The target is a leucine-rich repeat-containing N-terminal plant-type domain-containing protein from Phytophthora.

Target sequence: MMVIKHCPLVDIPDTFNEFHQLISVKVYNSTIVEWRESAAITNTNHPAFLSLMLVRTNMTNGELPAGFQSSDPPLNLYDYEFCITNLREVPDDLDVKWLTGSYVIIEYSQLQTVPQALLRIMPPYFSLIGNPISELPPEIFEIEGLTDLGIGDTNIRELPHNVTQLSLTLTSIYVEGTSISYFWSWTDEILGRESVRNVPRAIYAGNTVYCGDLEKILTKSANSFGAVPNPDYSSRLMDPVEAGLEGNIWSFVDCNPAVSGISGPLYPLAAEDHQSGIRS

Starting binder sequence: DDDKLKLALLAAPNAPLIIIDGDPGDDDDDLNVRLIGFDDDDDDDDFEDRFEKLFELHFDFFFPGYDDEDRYDDIYERMLSVYKKVYGDDD

Predicted starting complex, target first:
Amino acid sequence: MMVIKHCPLVDIPDTFNEFHQLISVKVYNSTIVEWRESAAITNTNHPAFLSLMLVRTNMTNGELPAGFQSSDPPLNLYDYEFCITNLREVPDDLDVKWLTGSYVIIEYSQLQTVPQALLRIMPPYFSLIGNPISELPPEIFEIEGLTDLGIGDTNIRELPHNVTQLSLTLTSIYVEGTSISYFWSWTDEILGRESVRNVPRAIYAGNTVYCGDLEKILTKSANSFGAVPNPDYSSRLMDPVEAGLEGNIWSFVDCNPAVSGISGPLYPLAAEDHQSGIRS
Amino acid sequence: DDDKLKLALLAAPNAPLIIIDGDPGDDDDDLNVRLIGFDDDDDDDDFEDRFEKLFELHFDFFFPGYDDEDRYDDIYERMLSVYKKVYGDDD
Repeated sequence: MMVIKHCPLVDIPDTFNEFHQLISVKVYNSTIVEWRESAAITNTNHPAFLSLMLVRTNMTNGELPAGFQSSDPPLNLYDYEFCITNLREVPDDLDVKWLTGSYVIIEYSQLQTVPQALLRIMPPYFSLIGNPISELPPEIFEIEGLTDLGIGDTNIRELPHNVTQLSLTLTSIYVEGTSISYFWSWTDEILGRESVRNVPRAIYAGNTVYCGDLEKILTKSANSFGAVPNPDYSSRLMDPVEAGLEGNIWSFVDCNPAVSGISGPLYPLAAEDHQSGIRS
Repeated sequence: DDDKLKLALLAAPNAPLIIIDGDPGDDDDDLNVRLIGFDDDDDDDDFEDRFEKLFELHFDFFFPGYDDEDRYDDIYERMLSVYKKVYGDDD
């Protein structure tokens, strides 16, 4: 295992290829100037490699280094976790490089759209929290094997209406800190999966217009959601009183605000900052 | 910084944990390399005991604050699978 932290000029030498038992790399509070193909993370040199993590880390031009997109990926590399990076794009062929079913967490980065290559990876654990994304393709909810989807702290105002092949495994959606004010009827299919999976909630929606309205309705400070009525809305989430969920809605939806009004990443950033931010 | 990194990488390629710390609060040219190994070498440590130590070290340093039991079990099983392939020792 290798941790690189507080290094403003990371240039990985070819001697990296000698680390045949390397299981993981974390880069924290650093700048990757160069991680070239000749020093790439590969199955030939790093057959035990499982996880790549970049935290509070910049990369040259906001682009994925050649070292992270080898055409010989480690066969056991399944976990990509980026939090607070300048990553602005990924290659259109990344799904040929990163293995199908890999976990993909790219949070508080500079992605302006959902990269199609990431959808083709089919991540079961997928987060784009904190990216400047304004629209979601319906296909993001249709990913085979998807269980957890993080899209909080983005610029979205709604989920896509035309989700027609909703993932059978999608259990938890994280929309905290968005301007979402309503949910479509297809979201009703997710409610209850959290109990089967033994996870806390189906929908995390703290710091949203939806949660603001819901709390007013349940405390009798308002009669209805502010969103214009639509017959295609979720009957359970948009009319919990009529659905008989007035006492139970909180078992499906988490409206708790994040500390200081920030929704927060799925990456355990506070624990990471505590561990990696301290000097000896 | 490149020369220190190259020297550190050559010195202990199989250390369980390598920490390369640039320490931005000190001299700009200082690069601290920490090699964290297993403290005691119980001569009779078997494959399972060595794995459990490596897993605990990996989980503590790479997954701080994780309390999702499904992720914990998934990381454990994936790491065990890799450890068997690389070390090939079931004692």

All structures and binding outcomes here are computed predictions, not experimental measurements.

The first mutant, P to L at position 13 of the binder, is predicted to bind about as well as the starting design. In this loop, proline rests against target F19, and leucine also reaches E18. The extra contact brings no evident benefit, and the starting design remains the template.

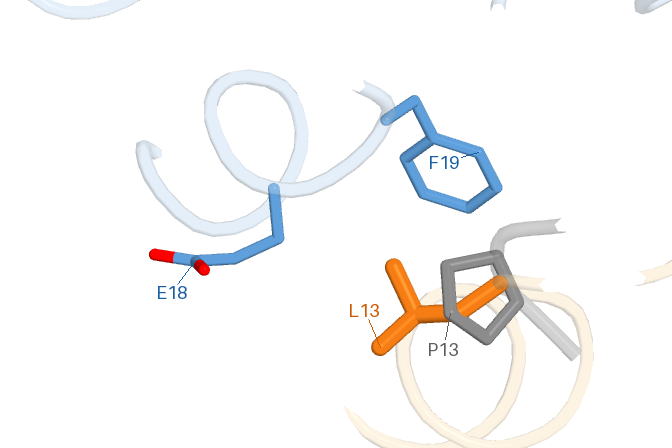
P to L at position 13 beside target E18 and F19, with the old side chain gray, the new one orange and target residues blue. Only one of the repeated predictions is pictured each time, with dashes for its possible hydrogen bonds; the text goes by what most predictions agree on, which may be fewer bonds.

Changing F to Y at loop position 63 is predicted to boost binding. Tyrosine keeps the packing against target M53 and adds hydrogen bonds to target S51 and D79. Its hydroxyl probably suits the polar groups bordering this hydrophobic contact. The mutant becomes the template.

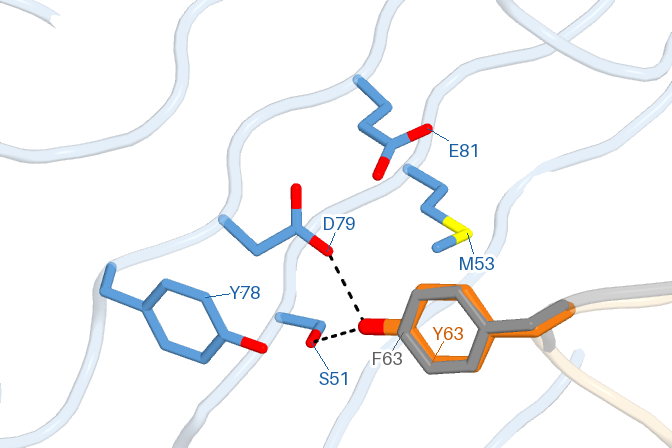
F to Y at position 63, with target S51, M53, Y78, D79 and E81.

D to S at position 2, in the first helix, is predicted to be harmless. Both side chains only graze target D11, so removing the negative charge appears to matter little here. The template is unchanged.

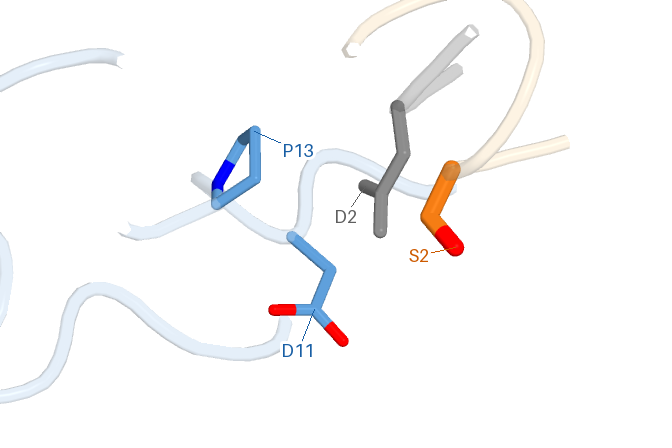
D to S at position 2, with target D11 and P13.

L to V at position 17 is expected to reduce affinity and is not kept. Both residues lie against target M1 from the binder's first strand, which pairs with the target's N-terminal strand. The shorter valine may cover the methionine less well, although the contact persists.

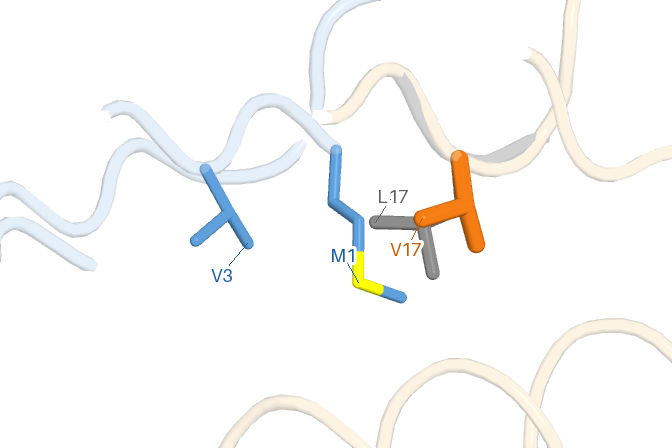
L to V at position 17, with target M1 and V3.

On the same strand, I to Y at position 19 gives a poorer predicted binder, so isoleucine stays. Tyrosine preserves the contact with target V3 and adds packing and a hydrogen bond with target K5. These gains do not explain the outcome; a compact, β-branched side chain may simply fit the paired strands better.

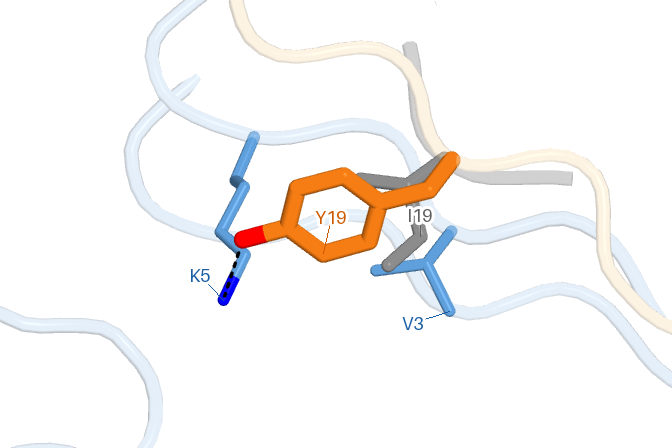
I to Y at position 19, with target V3 and K5.

The mutant with D to M at position 28 is predicted to bind more tightly and becomes the template. Neither residue makes a stable target contact from this loop, although binder D23 now lies against target R279. Any benefit may be indirect, perhaps through a change in the acidic loop's shape or charge.

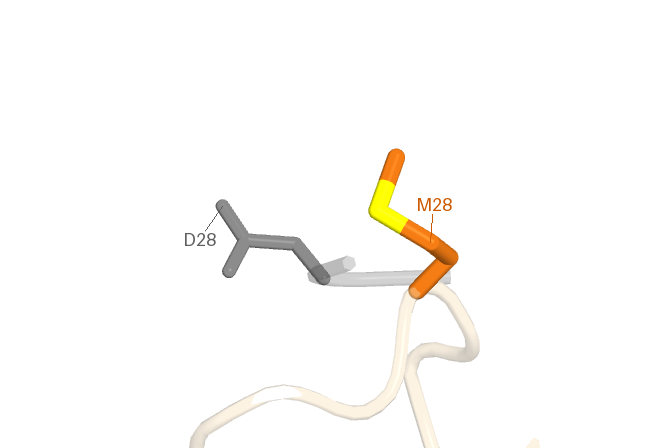
D to M at position 28, with the old binder laid onto the new pose and no target residue close enough to draw.

On this template, P to L at position 13 is predicted to diminish binding and is dropped. Leucine again touches target E18 as well as F19, but binder I19 leaves target V3, and binder D21 loses a salt bridge to target K5. The substitution's effect seems to depend on the surrounding design, with no predicted gain in either setting.

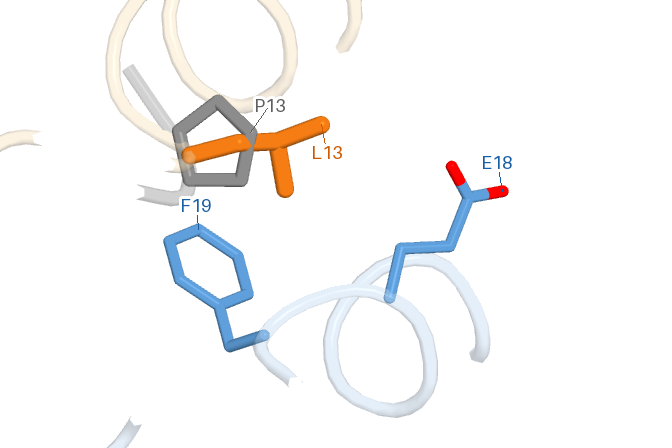
P to L at position 13, with target E18 and F19.

D to S at position 2, also repeated on this template, is expected to reduce affinity. The aspartate sits near the like charge of target D11, whereas serine rests against target P13. Relieving that repulsion would seem favorable, so the contacts do not account for the result. Aspartate is retained.

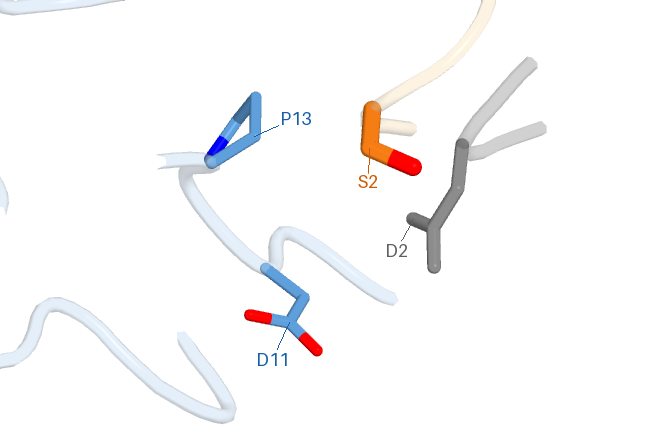
D to S at position 2, with target D11 and P13.

With I to K at position 19, the mutant is predicted to bind far more weakly and is set aside. Lysine gives up the hydrophobic contact with target V3 and brings a positive charge next to target K5. Binder D23 also loses its salt bridge to target R279. Charge repulsion and lost packing plausibly make lysine costlier than tyrosine here.

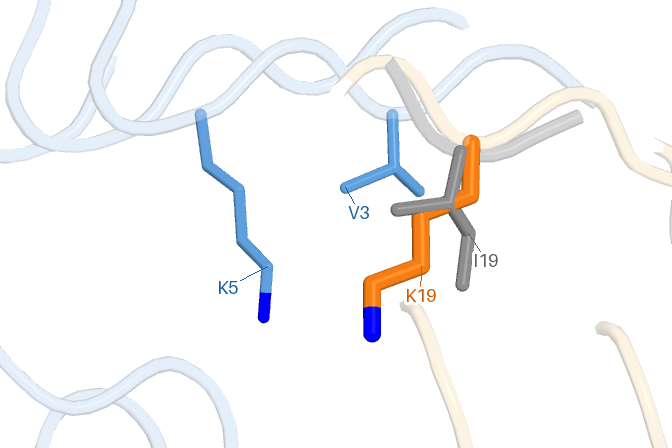
I to K at position 19, with target V3 and K5.

Combining F to L at position 61 with F to E at position 62 is predicted to be very harmful, and neither substitution is kept. In the template's second helix, F61 makes a backbone hydrogen bond to target K26, while F62 nestles among target M1, V3, S24, V25, K26 and M53. The mutant cannot be placed reliably on the target. A charge in this largely hydrophobic site is a likely cause, but the two effects cannot be separated.

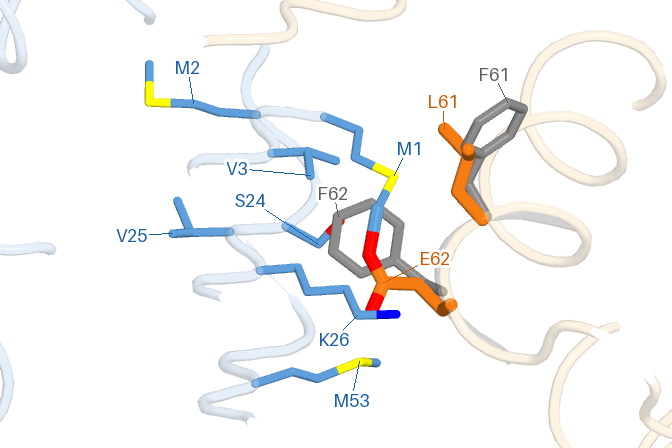
F to E at position 62 and F to L at position 61, with target M1, M2, V3, S24, V25, K26 and M53.

L to F at position 9 together with V to L at position 86 is expected to enhance affinity. In the first helix, phenylalanine keeps leucine's contacts with target M2, P13 and F19 and extends to I12, T15 and F16. In the third helix, L86 reaches target P47 in addition to A48. Binder D23 also gains a backbone hydrogen bond with target H6. Fuller hydrophobic packing at either site could contribute, and both substitutions enter the template.

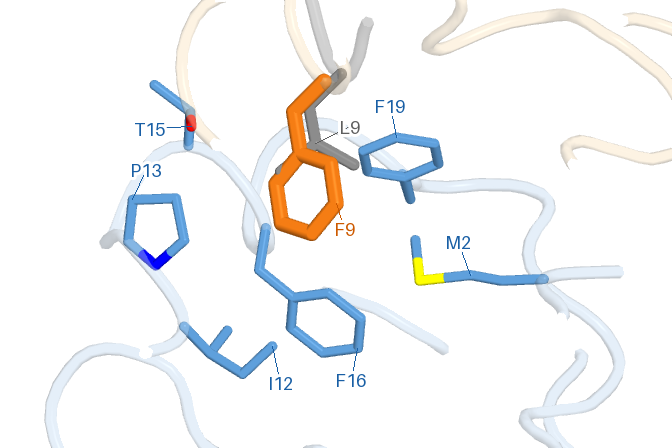
L to F at position 9, with target M2, I12, P13, T15, F16 and F19.

A poorer predicted binder results from A to S at position 12 with D to E at position 23, both in loops. Position 12 only brushes target F19 with either residue. E23 lacks the backbone hydrogen bond that D23 makes with target H6, and binder G22 loses one to target R279. Loosening at the end of the paired strand may be responsible, though neither substitution can be singled out. The template stands.

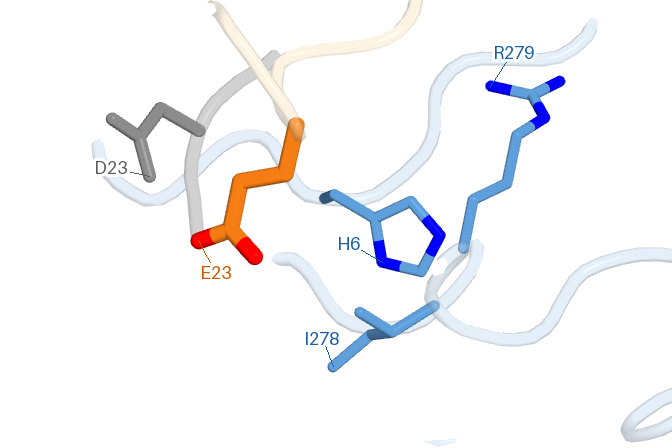
D to E at position 23, with target H6, I278 and R279.

Three substitutions together, K to E at position 6, D to E at position 23 and Y to L at position 66, are predicted to boost binding. In the first helix, E6 keeps the contact with target P13 and adds T15. E23 now preserves the backbone bond with target H6, so glutamate is compatible with that pairing. At loop position 66, leucine gives up tyrosine's hydrogen bond to target E81 and its packing on P268. These mixed changes do not identify the source of the gain, and all three pass into the template.

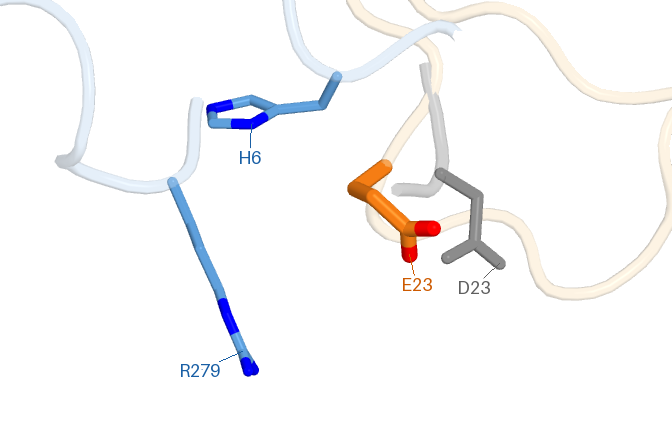
D to E at position 23, with target H6 and R279.

D to L at position 74, in the third helix, is predicted to be harmful and is not adopted. Leucine trades a hydrogen bond to target Y103 for packing against target Y125, and binder Y63 loses its bond to target S51. The new hydrophobic contact apparently cannot make up for the polar ones.

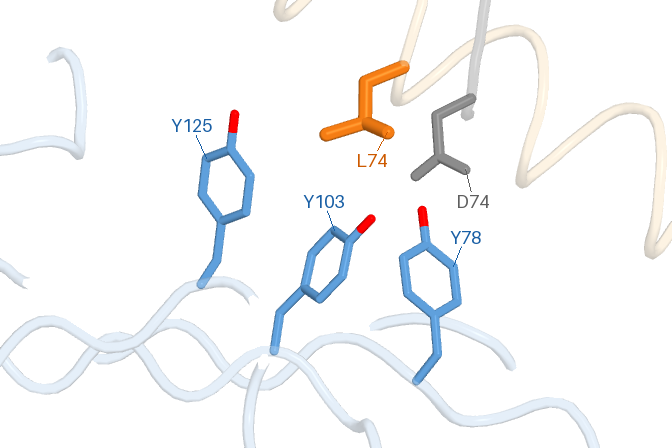
D to L at position 74, with target Y78, Y103 and Y125.

The mutant carrying I to W at position 20, F to Y at position 61 and R to N at position 78 is a much poorer predicted binder and is discarded. W20 keeps the backbone bonds to target V3 and K5 and the packing on I4, and also reaches M2. Y61 still bonds to target K26 through its backbone, and N78 still touches target Y78. However, binder I18 loses target M2, and binder F9 loses target I12. Tryptophan may crowd these neighbors, but its effect is not isolated.

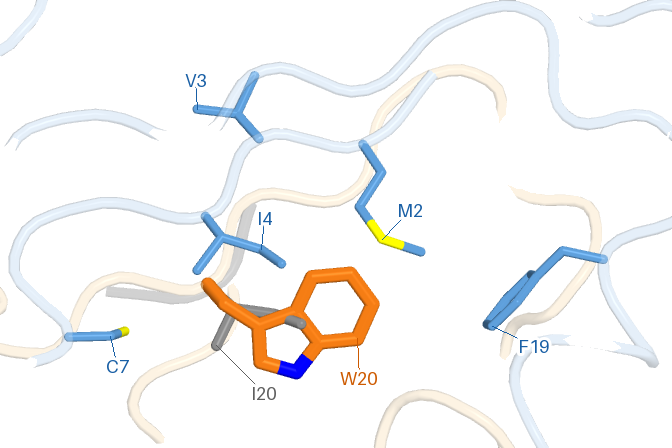
I to W at position 20, with target M2, V3, I4, C7 and F19.

The best design is the last template, which carries E6, F9, E23, M28, Y63, L66 and L86. It is predicted to bind far more tightly than the starting design, with a confidently modelled interface in which M28 now rests on target P8 and L9.

Final binder sequence: DDDKLELAFLAAPNAPLIIIDGEPGDDMDDLNVRLIGFDDDDDDDDFEDRFEKLFELHFDFFYPGLDDEDRYDDIYERMLSVYKKLYGDDD

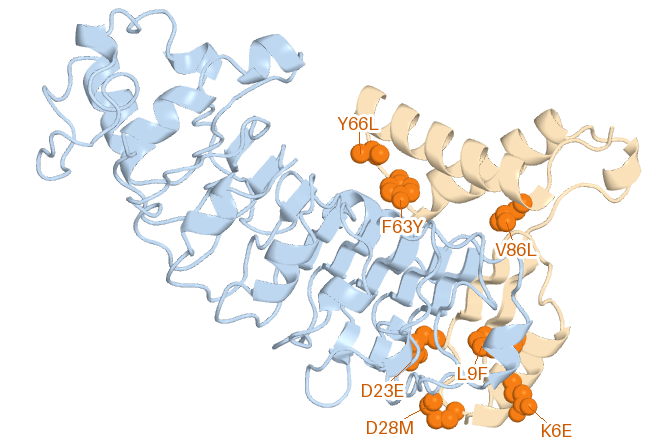
The final complex, with the target pale blue, the binder pale orange and side chains that differ from the start as orange spheres.

For this target, the predictions favor a binder whose residues 16 to 23 pair through the backbone with target M1, V3, K5 and H6. Aliphatic side chains suit this strand: leucine at 17 and isoleucine at 19 and 20. Aromatic residues flank it, with F9 on the patch around target M2, F16 and F19, and F62 among target M1, V3 and M53. Leucine at 86, favored jointly with F9, covers target P47 and A48. Polar partners are preferred nearby, with tyrosine at 63 for target S51 and D79 and aspartate at 74 for target Y103. Methionine is favored over aspartate at 28.

The predictions argue against lysine or tyrosine at 19, valine at 17 and leucine at 74, and offer no reason to replace binder D2 or P13. Glutamate at 62 and tryptophan at 20 are also suspect, though each appears only alongside other substitutions. Added contacts alone do not reliably improve predicted binding.